# Reading the interface between a nanobody and fluoroacetyl-CoA thioesterase

The target is bacterial fluoroacetyl-CoA thioesterase: MSLSDLRPGDSAVGALVVQTEHLASAITAGAPEAFSTPALVALVERTAAEWLKAHLAPGHMTVGTAMVVNHTAPTPRGMEVRAEVTITSIDDRRIEFEWVAHDEREKIGHGTHQRAVVEASRFAARLAEKSR

The starting nanobody, numbered sequentially rather than by an antibody scheme, is: EVQLVESGGGLVQPGGSLRLSCAASGFTLSDYKMSWVRQAPGKGLEWIGRIFYTGTTNYNPSLKSLVTISRDNSKNTLYLQMNSLRAEDTATYYCARQALFNTRAFDIWGQGTTVTVSS

In silico complex, binder last:
């Protein structure tokens, strides 16, 4: 059991301060100078992935397999964003999360995320096989 | 004012069913993870289950077959349905709100409602 210390209801928090590379304008010319949806997704995924990694045996990691995003309010550069990811189920090697994010003023997003436990060497081998 | 008020407790015969309610005020129930917890006389707290803000539920494995948690967002009310009740289910039942951004804390509790299972 690679995740035996974790249960549904356990959660972790990740944060960032919004910088130029996190803005929608950094992705698409003419887009607003506001925290981008892809950057929100990256924060949520990083938070979940780093948390699960700390609870896995060496040589194991998780990969994202699904993400549902509702990005409901804008955040300016310089403001902190926090995301809370909560395990809703663990089924063998599949972990399901719900998540919420707030900036310093209000809730800015919510959704779900799914990750799968993989052995890093086997995953790398599968990637290398595709490159051939 | 943030408040949780449980109701629906009382005396029930063994094998009976009962639905408890938890009315929330001062906050939107579906923005939080919510739990039911019980305490039998002379015992510690026992977690029954949780509803996540997406509506997904999870339960204490020892109680899973006996209980169902639901909510009605239009009434801002959480429910606990209990079936096939036994004497050992006699307890005070609490609803509790999990704090945002704190992995283990319940920040608001109700006063509790007492269920007595007795013939």
């Amino acid at each position: 059991m690679s995740l035996s210390d974790l249960r549904p209801g356990d959660s972790a928090v990740g944060a960032l301060v919004v910088q130029t590379e996190h803005l929608a304008s950094a992705i698409t010319a003419g887009a607003p100078e506001a925290f981008s949806t892809p950057a929100l997704v990256a924060l949520v995924e990083r938070t979940a992935a780093e948390w699960l990694k700390a609870h896995l045996a060496p040589g194991h990691m998780t990969v994202g397999t699904a993400m549902v995003v509702n990005h409901t309010a804008p955040t300016p550069r310089g403001m902190e964003v926090r995301a809370e990811v909560t395990i809703t189920s663990i089924d063998d090697r599949r972990i399901e999360f719900e998540w919420v994010a707030h900036d310093e003023r209000e809730k800015i997003g919510h959704g779900t995320h799914q990750r799968a436990v993989v052995e890093a060497s086997r995953f790398a081998a599968r990637l290398a096989e595709k490159s051939r | 004012e943030v408040q949780l008020v449980e109701s629906g407790g009382g005396l029930v015969q063994p094998g009976g069913s009962l639905r408890l309610s938890c009315a929330a005020s001062g906050f939107t129930l579906s923005d939080y993870k919510m739990s039911w917890v019980r305490q039998a006389p002379g015992k510690g707290l026992e977690w029954i289950g949780r509803i996540f803000y997406t509506g997904t539920t999870n339960y204490n494995p020892s109680l899973k077959s006996l209980v169902t948690i639901s909510r009605d967002n239009s009434k801002n009310t959480l429910y606990l349905q209990m079936n096939s009740l036994r004497a050992e289910d006699t307890a005070t039942y609490y609803c509790a709100r999990q704090a945002l951004f704190n992995t283990r804390a319940f920040d608001i509790w109700g006063q509790g409602t007492t269920v007595t299972v007795s013939s």

All structures and outcomes here are computed predictions, and none has been tested in an experiment.

## 1. p.Thr103Leu

The starting design is our first template, and its CDR3 residue Thr103 rests against the target's Ser11. Does p.Thr103Leu help, hurt or make no difference?

It hurts predicted binding badly. No reliable bound structure emerges, so we can only infer that a larger, purely hydrophobic side chain suits this polar spot poorly.

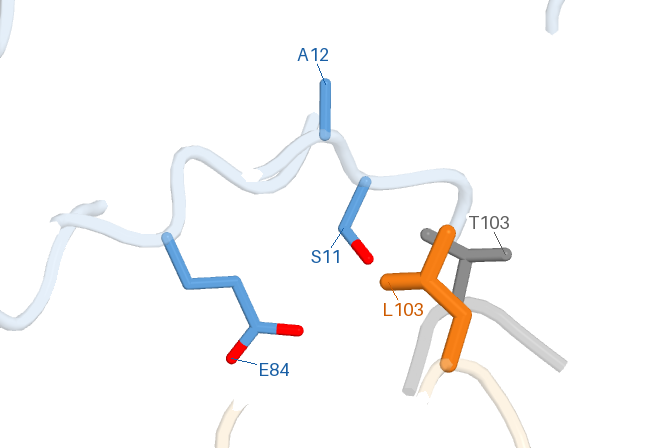
The p.Thr103Leu change, with the old side chain in gray, the new in orange, and target Ser11, Ala12 and Glu84 in blue. Here and below, any dashes link polar atoms that lie close in one sampled model; the description keeps to bonds found in a majority of the models.

## 2. p.Phe101Lys

Phe101 in CDR3 lies against target Val13, Arg82, Ala83, Glu84 and His102, and its backbone hydrogen-bonds to Glu84. Does the p.Phe101Lys candidate hold on more tightly?

Seemingly not; its predicted grip loosens greatly, and its placement becomes uncertain. A flexible, charged chain probably cannot cover this patch as a broad nonpolar ring does.

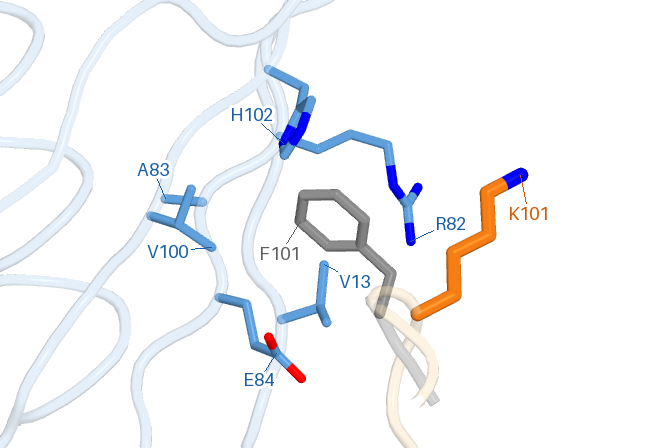
The p.Phe101Lys change among target Val13, Arg82, Ala83, Glu84 and His102.

## 3. p.Leu100Tyr

Next door in CDR3, Leu100 only grazes target Glu84 and His102. Does p.Leu100Tyr damage binding?

It does; modelled binding suffers. There is no dependable pose to explain why, though the bulky ring may be hard to accommodate here.

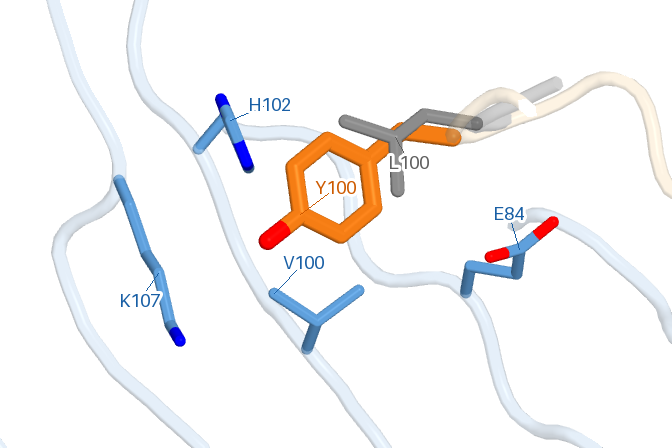
The p.Leu100Tyr change near target Glu84, Val100, His102 and Lys107.

## 4. p.Asp31Gly/p.Phe52His

Asp31 in CDR1 forms a salt bridge with target Lys107, while Phe52 in CDR2 covers target Gly9, Thr86, Thr88 and Glu98. How would you rate p.Asp31Gly/p.Phe52His: helpful, harmful or neutral?

Very harmful, by the prediction, with no clear binding position. The candidate gives up a charge and gets a smaller, more polar ring, and we cannot divide the blame between them.

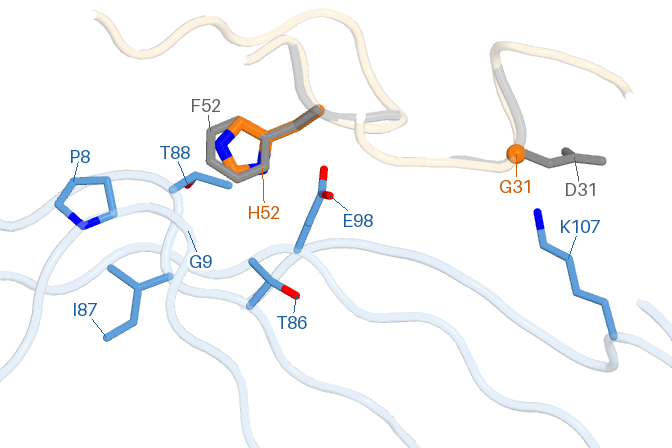
The p.Asp31Gly/p.Phe52His candidate laid onto the template's pose, with target Gly9, Thr86, Thr88, Glu98 and Lys107.

## 5. p.Phe101His

Return to the binder's Phe101, on the patch around target Val13 and Ala83. Does p.Phe101His, which keeps an aromatic ring, give a tighter hold?

Apparently not; the computed hold is far weaker, and the complex cannot be placed with confidence. Aromaticity alone seems insufficient, and phenylalanine's size and hydrophobicity probably matter too.

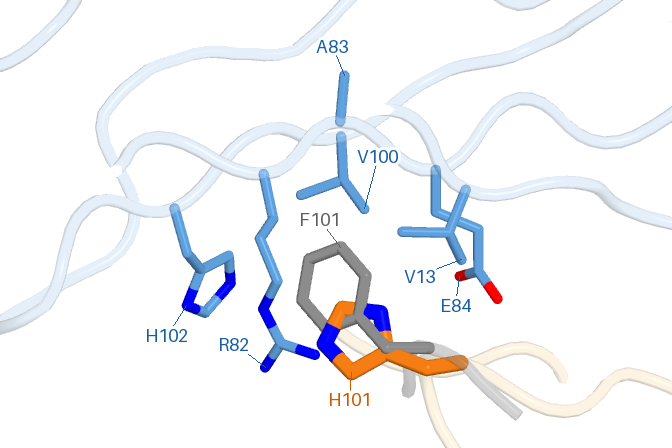
The p.Phe101His candidate laid onto the template's pose, with target Val13, Arg82, Ala83, Glu84 and His102.

## 6. p.Thr103Ser

The binder's Thr103 meets target Ser11 through packing alone. Does p.Thr103Ser, which removes a methyl group and keeps the hydroxyl, harm binding?

It doesn't; predicted binding improves, and this candidate becomes the template. Ser103 now hydrogen-bonds to the target's Ser11. Without the methyl, the hydroxyl is presumably freer to turn toward its partner.

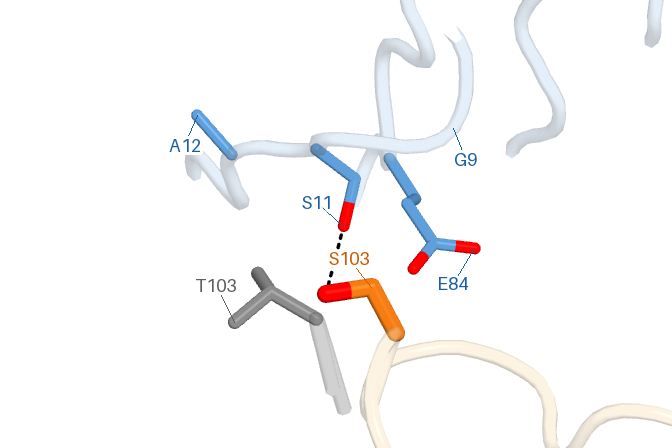
The p.Thr103Ser change beside target Gly9, Ser11, Ala12 and Glu84.

## 7. p.Thr56Lys

Thr56 in CDR2 just brushes target Thr88. Will p.Thr56Lys help, hurt or do neither?

It is predicted to help, and the template takes it up. Lys56 forms a salt bridge with target Glu96. The gain may come from a longer polar side chain reaching the surface, so we should not assume that the charge is responsible.

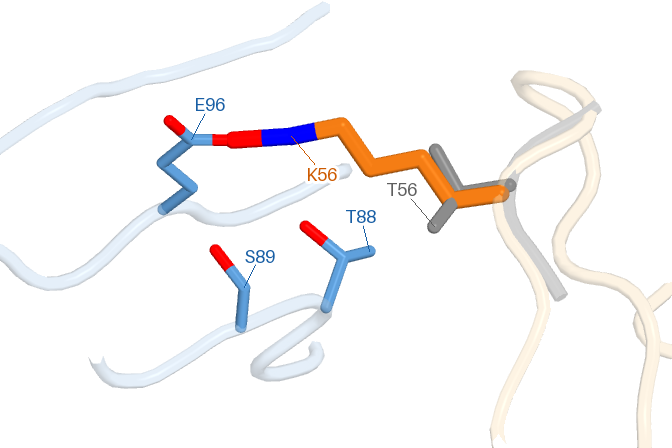
The p.Thr56Lys change near target Thr88, Ser89 and Glu96.

## 8. p.Arg50Met/p.Tyr53Met

In CDR2, Arg50 hydrogen-bonds to the backbone of target Pro8. Nearby Tyr53 lies against target Glu98, His110 and Gly111, hydrogen-bonding to the Gly111 backbone and, through its own backbone, to Glu98. Does p.Arg50Met/p.Tyr53Met grip the target more firmly?

Seemingly yes, by a large predicted margin, and both changes enter the template. Met50 scarcely reaches target Gly9, while Met53 keeps the backbone bond and settles against target Glu98 and Val100. The binder's Asn58 stops packing against target Pro8.

Flexible methionine may fit the strand better than tyrosine, or removing arginine may spare the cost of partly burying a charge. Since the changes come together, neither can claim the credit.

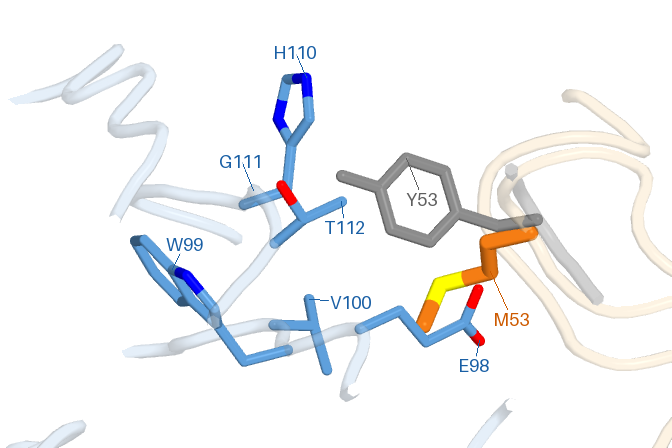
The p.Tyr53Met change with target Glu98, Trp99, Val100, His110 and Gly111.

## 9. p.Lys56Gln

The binder's Lys56 pairs with target Glu96. Does removing its charge with p.Lys56Gln damage binding?

It doesn't; computed binding is about the same, and the template keeps lysine. Gln56 leans on target Thr88 instead, and the binder's Thr54 loses a hydrogen bond to target Glu98. The salt bridge thus looks replaceable by another long side chain that reaches the target.

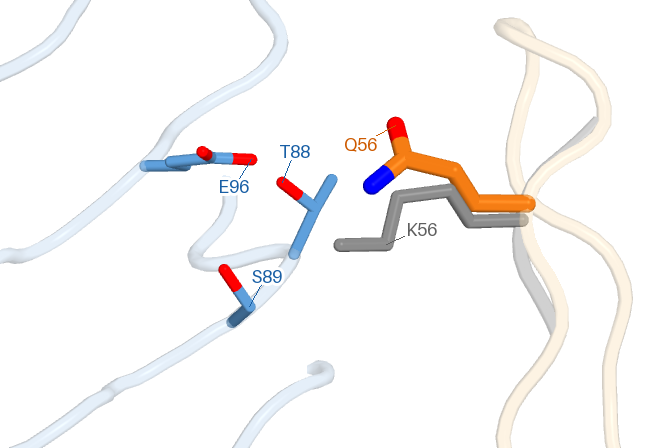
The p.Lys56Gln change near target Thr88, Ser89 and Glu96.

## 10. p.Ser103Asn

Ser103 in CDR3 hydrogen-bonds to target Ser11. Is p.Ser103Asn a gain, a loss or neutral?

About neutral in the prediction, so serine stays. Asn103 bonds to and packs against target Ser11, and adds a hydrogen bond to the target's Gly9 backbone. A compact polar residue seems sufficient, and the added bond may only repay the cost of stripping water from the amide.

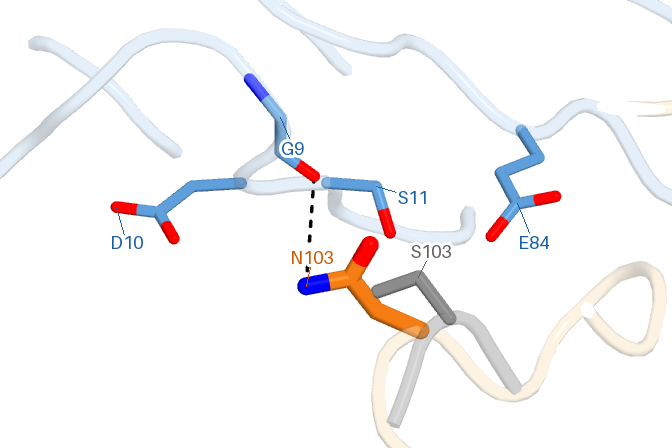
The p.Ser103Asn change beside target Gly9, Asp10, Ser11 and Glu84.

## 11. p.Met53Tyr/p.Lys56Thr

In CDR2, Met53 lies on target Glu98 and Val100, and Lys56 pairs with target Glu96. Does p.Met53Tyr/p.Lys56Thr, restoring both starting residues, hold on more tightly?

It seems not; the modelled grip loosens sharply. Thr56 makes no lasting contact. Tyr53 keeps the backbone bond to target Glu98, packs along Glu98, Trp99 and Val100, and hydrogen-bonds to the backbones of the latter two. Those added bonds do not rescue the candidate. Shortening residue 56 probably contributes to the loss, but tyrosine's share is not isolated.

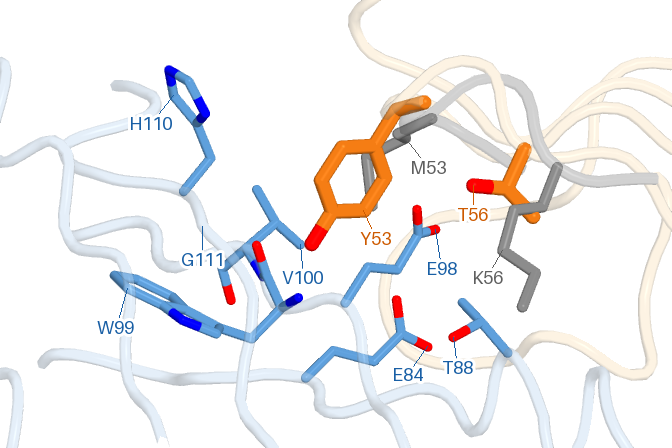
The p.Met53Tyr/p.Lys56Thr changes with target Thr88, Glu98, Trp99 and Val100.

## 12. p.Thr54Gly/p.Leu100Ala

Thr54 in CDR2 hydrogen-bonds to target Glu98 through both backbone and side chain, and in this template the binder's Leu100 rests on target His102. Does trimming both with p.Thr54Gly/p.Leu100Ala impair binding?

It does; predicted binding falls. Gly54 keeps only the backbone bond, and Ala100 leaves target His102 and merely skims Glu84. The missing hydroxyl, the lost packing or a floppier loop could each contribute.

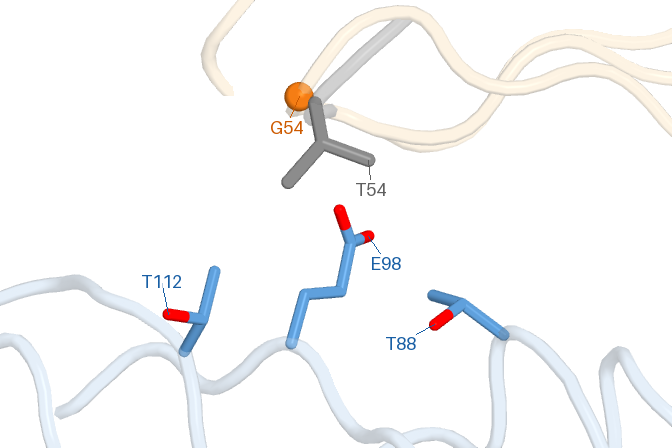
The p.Thr54Gly change near target Thr88, Glu98 and Thr112.

## 13. p.Lys33Ala/p.Met53Tyr

Lys33 in CDR1 forms a salt bridge with target Glu84, and both hydrogen-bonds to and lies against target Thr86. The binder's Met53 covers target Glu98 and Val100. Does p.Lys33Ala/p.Met53Tyr help, hurt or change nothing?

It hurts computed binding greatly. Ala33 has no stable partner. Tyr53 retains the backbone bond to target Glu98, contacts Glu98, Trp99 and His110, and bonds to the Trp99 and Gly111 backbones. The binder's Phe52 also gains contact with target Ile87. Losing lysine's interactions is a plausible cause, although tyrosine may carry its own cost.

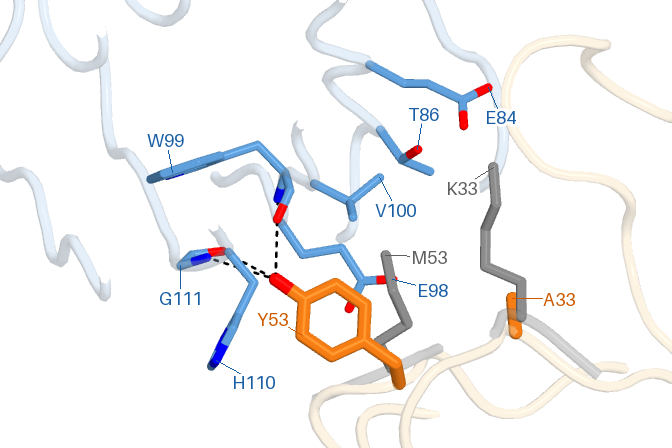
The p.Lys33Ala/p.Met53Tyr changes with target Glu84, Thr86, Glu98, Trp99 and His110.

## 14. p.Phe52Asn

The binder's Phe52 spreads across target Pro8, Gly9, Thr86, Thr88 and Glu98. Does p.Phe52Asn tighten the hold?

Seemingly not; the predicted hold weakens drastically, leaving no trustworthy pose. Glycine and threonines offer a low surface for a flat nonpolar ring, which a small amide probably cannot cover. This also fits the earlier candidate carrying histidine here.

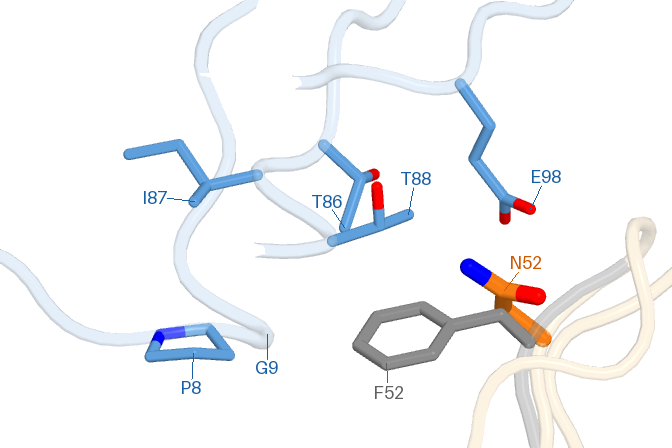
The p.Phe52Asn candidate laid onto the template's pose, with target Pro8, Gly9, Thr86, Thr88 and Glu98.

## 15. p.Met53His

Met53 in CDR2 touches target Glu98 and Val100, with its backbone bonded to Glu98. Is p.Met53His damaging?

It is; binding is expected to suffer. Yet His53 keeps those contacts and adds a hydrogen bond to target Glu98, so the contacts alone do not explain the result. Perhaps a pliable nonpolar chain fits here better than a rigid, polar ring, which would also agree with the tyrosine candidates.

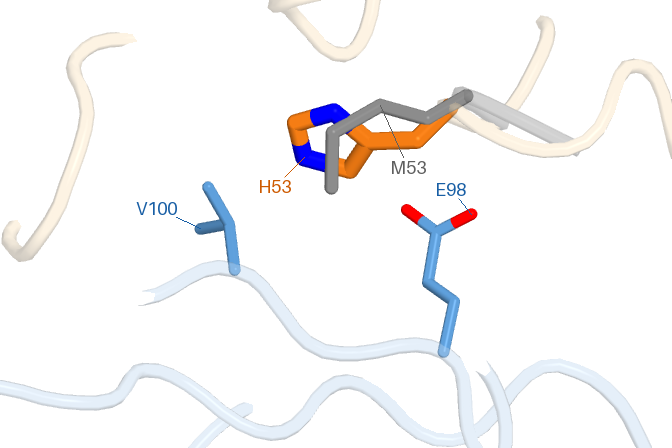
The p.Met53His change beside target Glu98 and Val100.

## 16. p.Asp31Glu

Asp31 in CDR1 makes its salt bridge with target Lys107. How does the longer acid of p.Asp31Glu rate: better, worse or level?

Roughly level in predicted binding, and the template keeps aspartate. Glu31 makes only glancing contact with target Lys107. This suggests that the precise salt bridge contributes little, though the negative charge might still be useful.

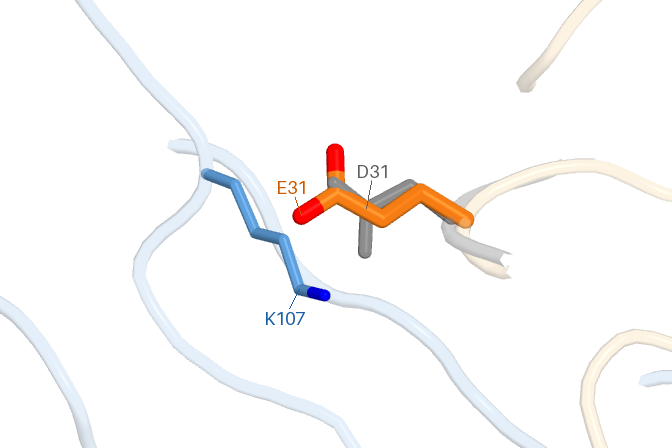
The p.Asp31Glu change with target Lys107.

## 17. p.Asn102Asp

Asn102 in CDR3 hardly meets target Glu84. Does the p.Asn102Asp candidate cling more tightly?

Apparently not; its modelled grip stays similar, and asparagine remains. Asp102 has the same faint contact with target Glu84. The side chain probably lies too far from that acid for repulsion to matter.

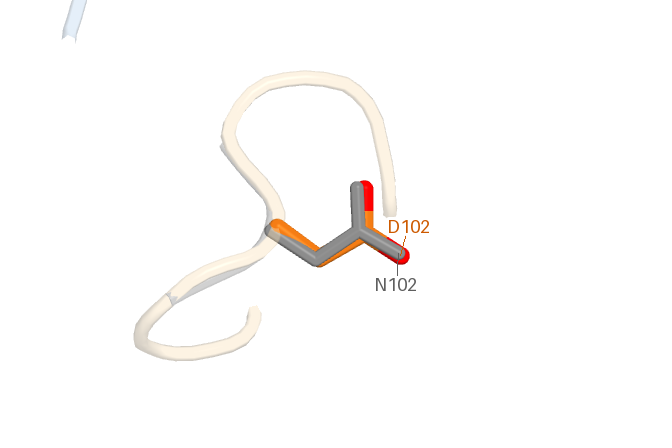
The p.Asn102Asp change, with no target residue close enough to be drawn.

## 18. p.Leu100Gln/p.Phe101His

In CDR3, Leu100 rests on target His102, while Phe101 spans target Val13, Arg82, Ala83, Glu84 and His102. Does p.Leu100Gln/p.Phe101His damage binding?

It does; predicted binding suffers severely. Both new residues hydrogen-bond to target His102. His101 keeps its contacts with target Arg82, Ala83 and Glu84, but no longer packs against Val13 or His102. Polar bonds appear to be a poor trade for nonpolar packing here. Histidine at 101 is already costly alone in an earlier template, while glutamine's share is unknown.

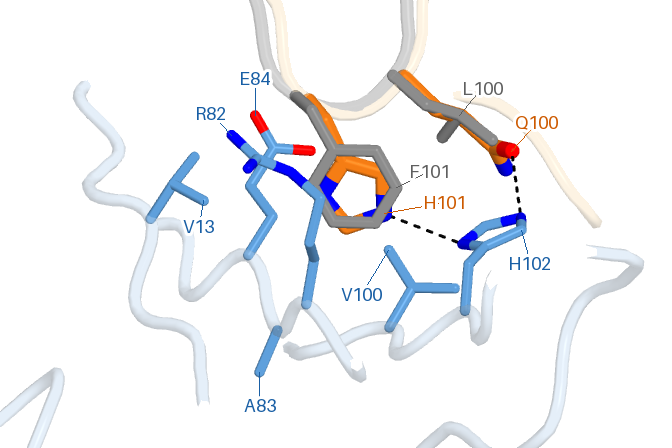
The p.Leu100Gln/p.Phe101His changes among target Val13, Arg82, Ala83, Glu84 and His102.

## What does this target want from a binder?

The best design carries p.Arg50Met/p.Tyr53Met/p.Thr56Lys/p.Thr103Ser. It is predicted to bind far better than the start, with a confidently modelled interface.

Its sequence is: EVQLVESGGGLVQPGGSLRLSCAASGFTLSDYKMSWVRQAPGKGLEWIGMIFMTGKTNYNPSLKSLVTISRDNSKNTLYLQMNSLRAEDTATYYCARQALFNSRAFDIWGQGTTVTVSS

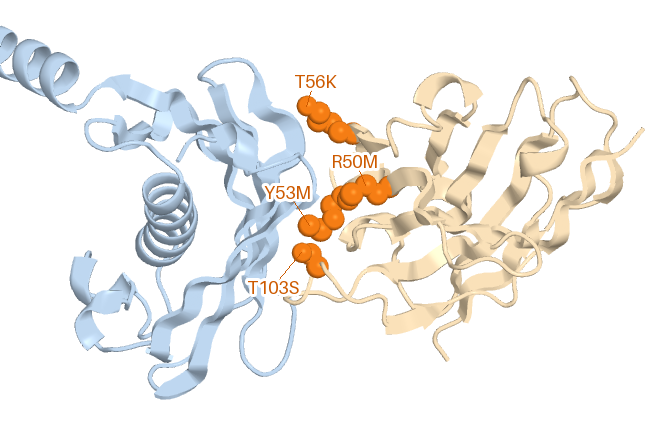
The whole final complex, with the target in pale blue, the binder in pale orange and the side chains that differ from the start as orange spheres.

On this site, built mostly of strands, the predictions favor phenylalanine at binder positions 52 and 101. The first covers the surface around target Gly9, Thr86 and Thr88, and the second the patch around target Val13, Ala83 and His102. Every candidate with a polar or charged replacement at either position fares far worse.

In CDR2, they favor the methionine pair at 50 and 53, with residue 53 lying on target Glu98 and Val100, and a long polar side chain at 56, either lysine or glutamine. At binder position 103, they favor serine or asparagine, hydrogen-bonded to target Ser11. The binder's Lys33, Thr54 and Leu100, facing target Glu84, Glu98 and His102 respectively, look worth keeping, although that evidence comes mostly from paired changes. Binder positions 31 and 102 tolerate the conservative swaps tried.

In the binder, the predictions argue against leucine at 103, tyrosine at 100, and histidine or probably tyrosine at 53. They also argue against giving up a well-fitted nonpolar side chain just to gain a hydrogen bond.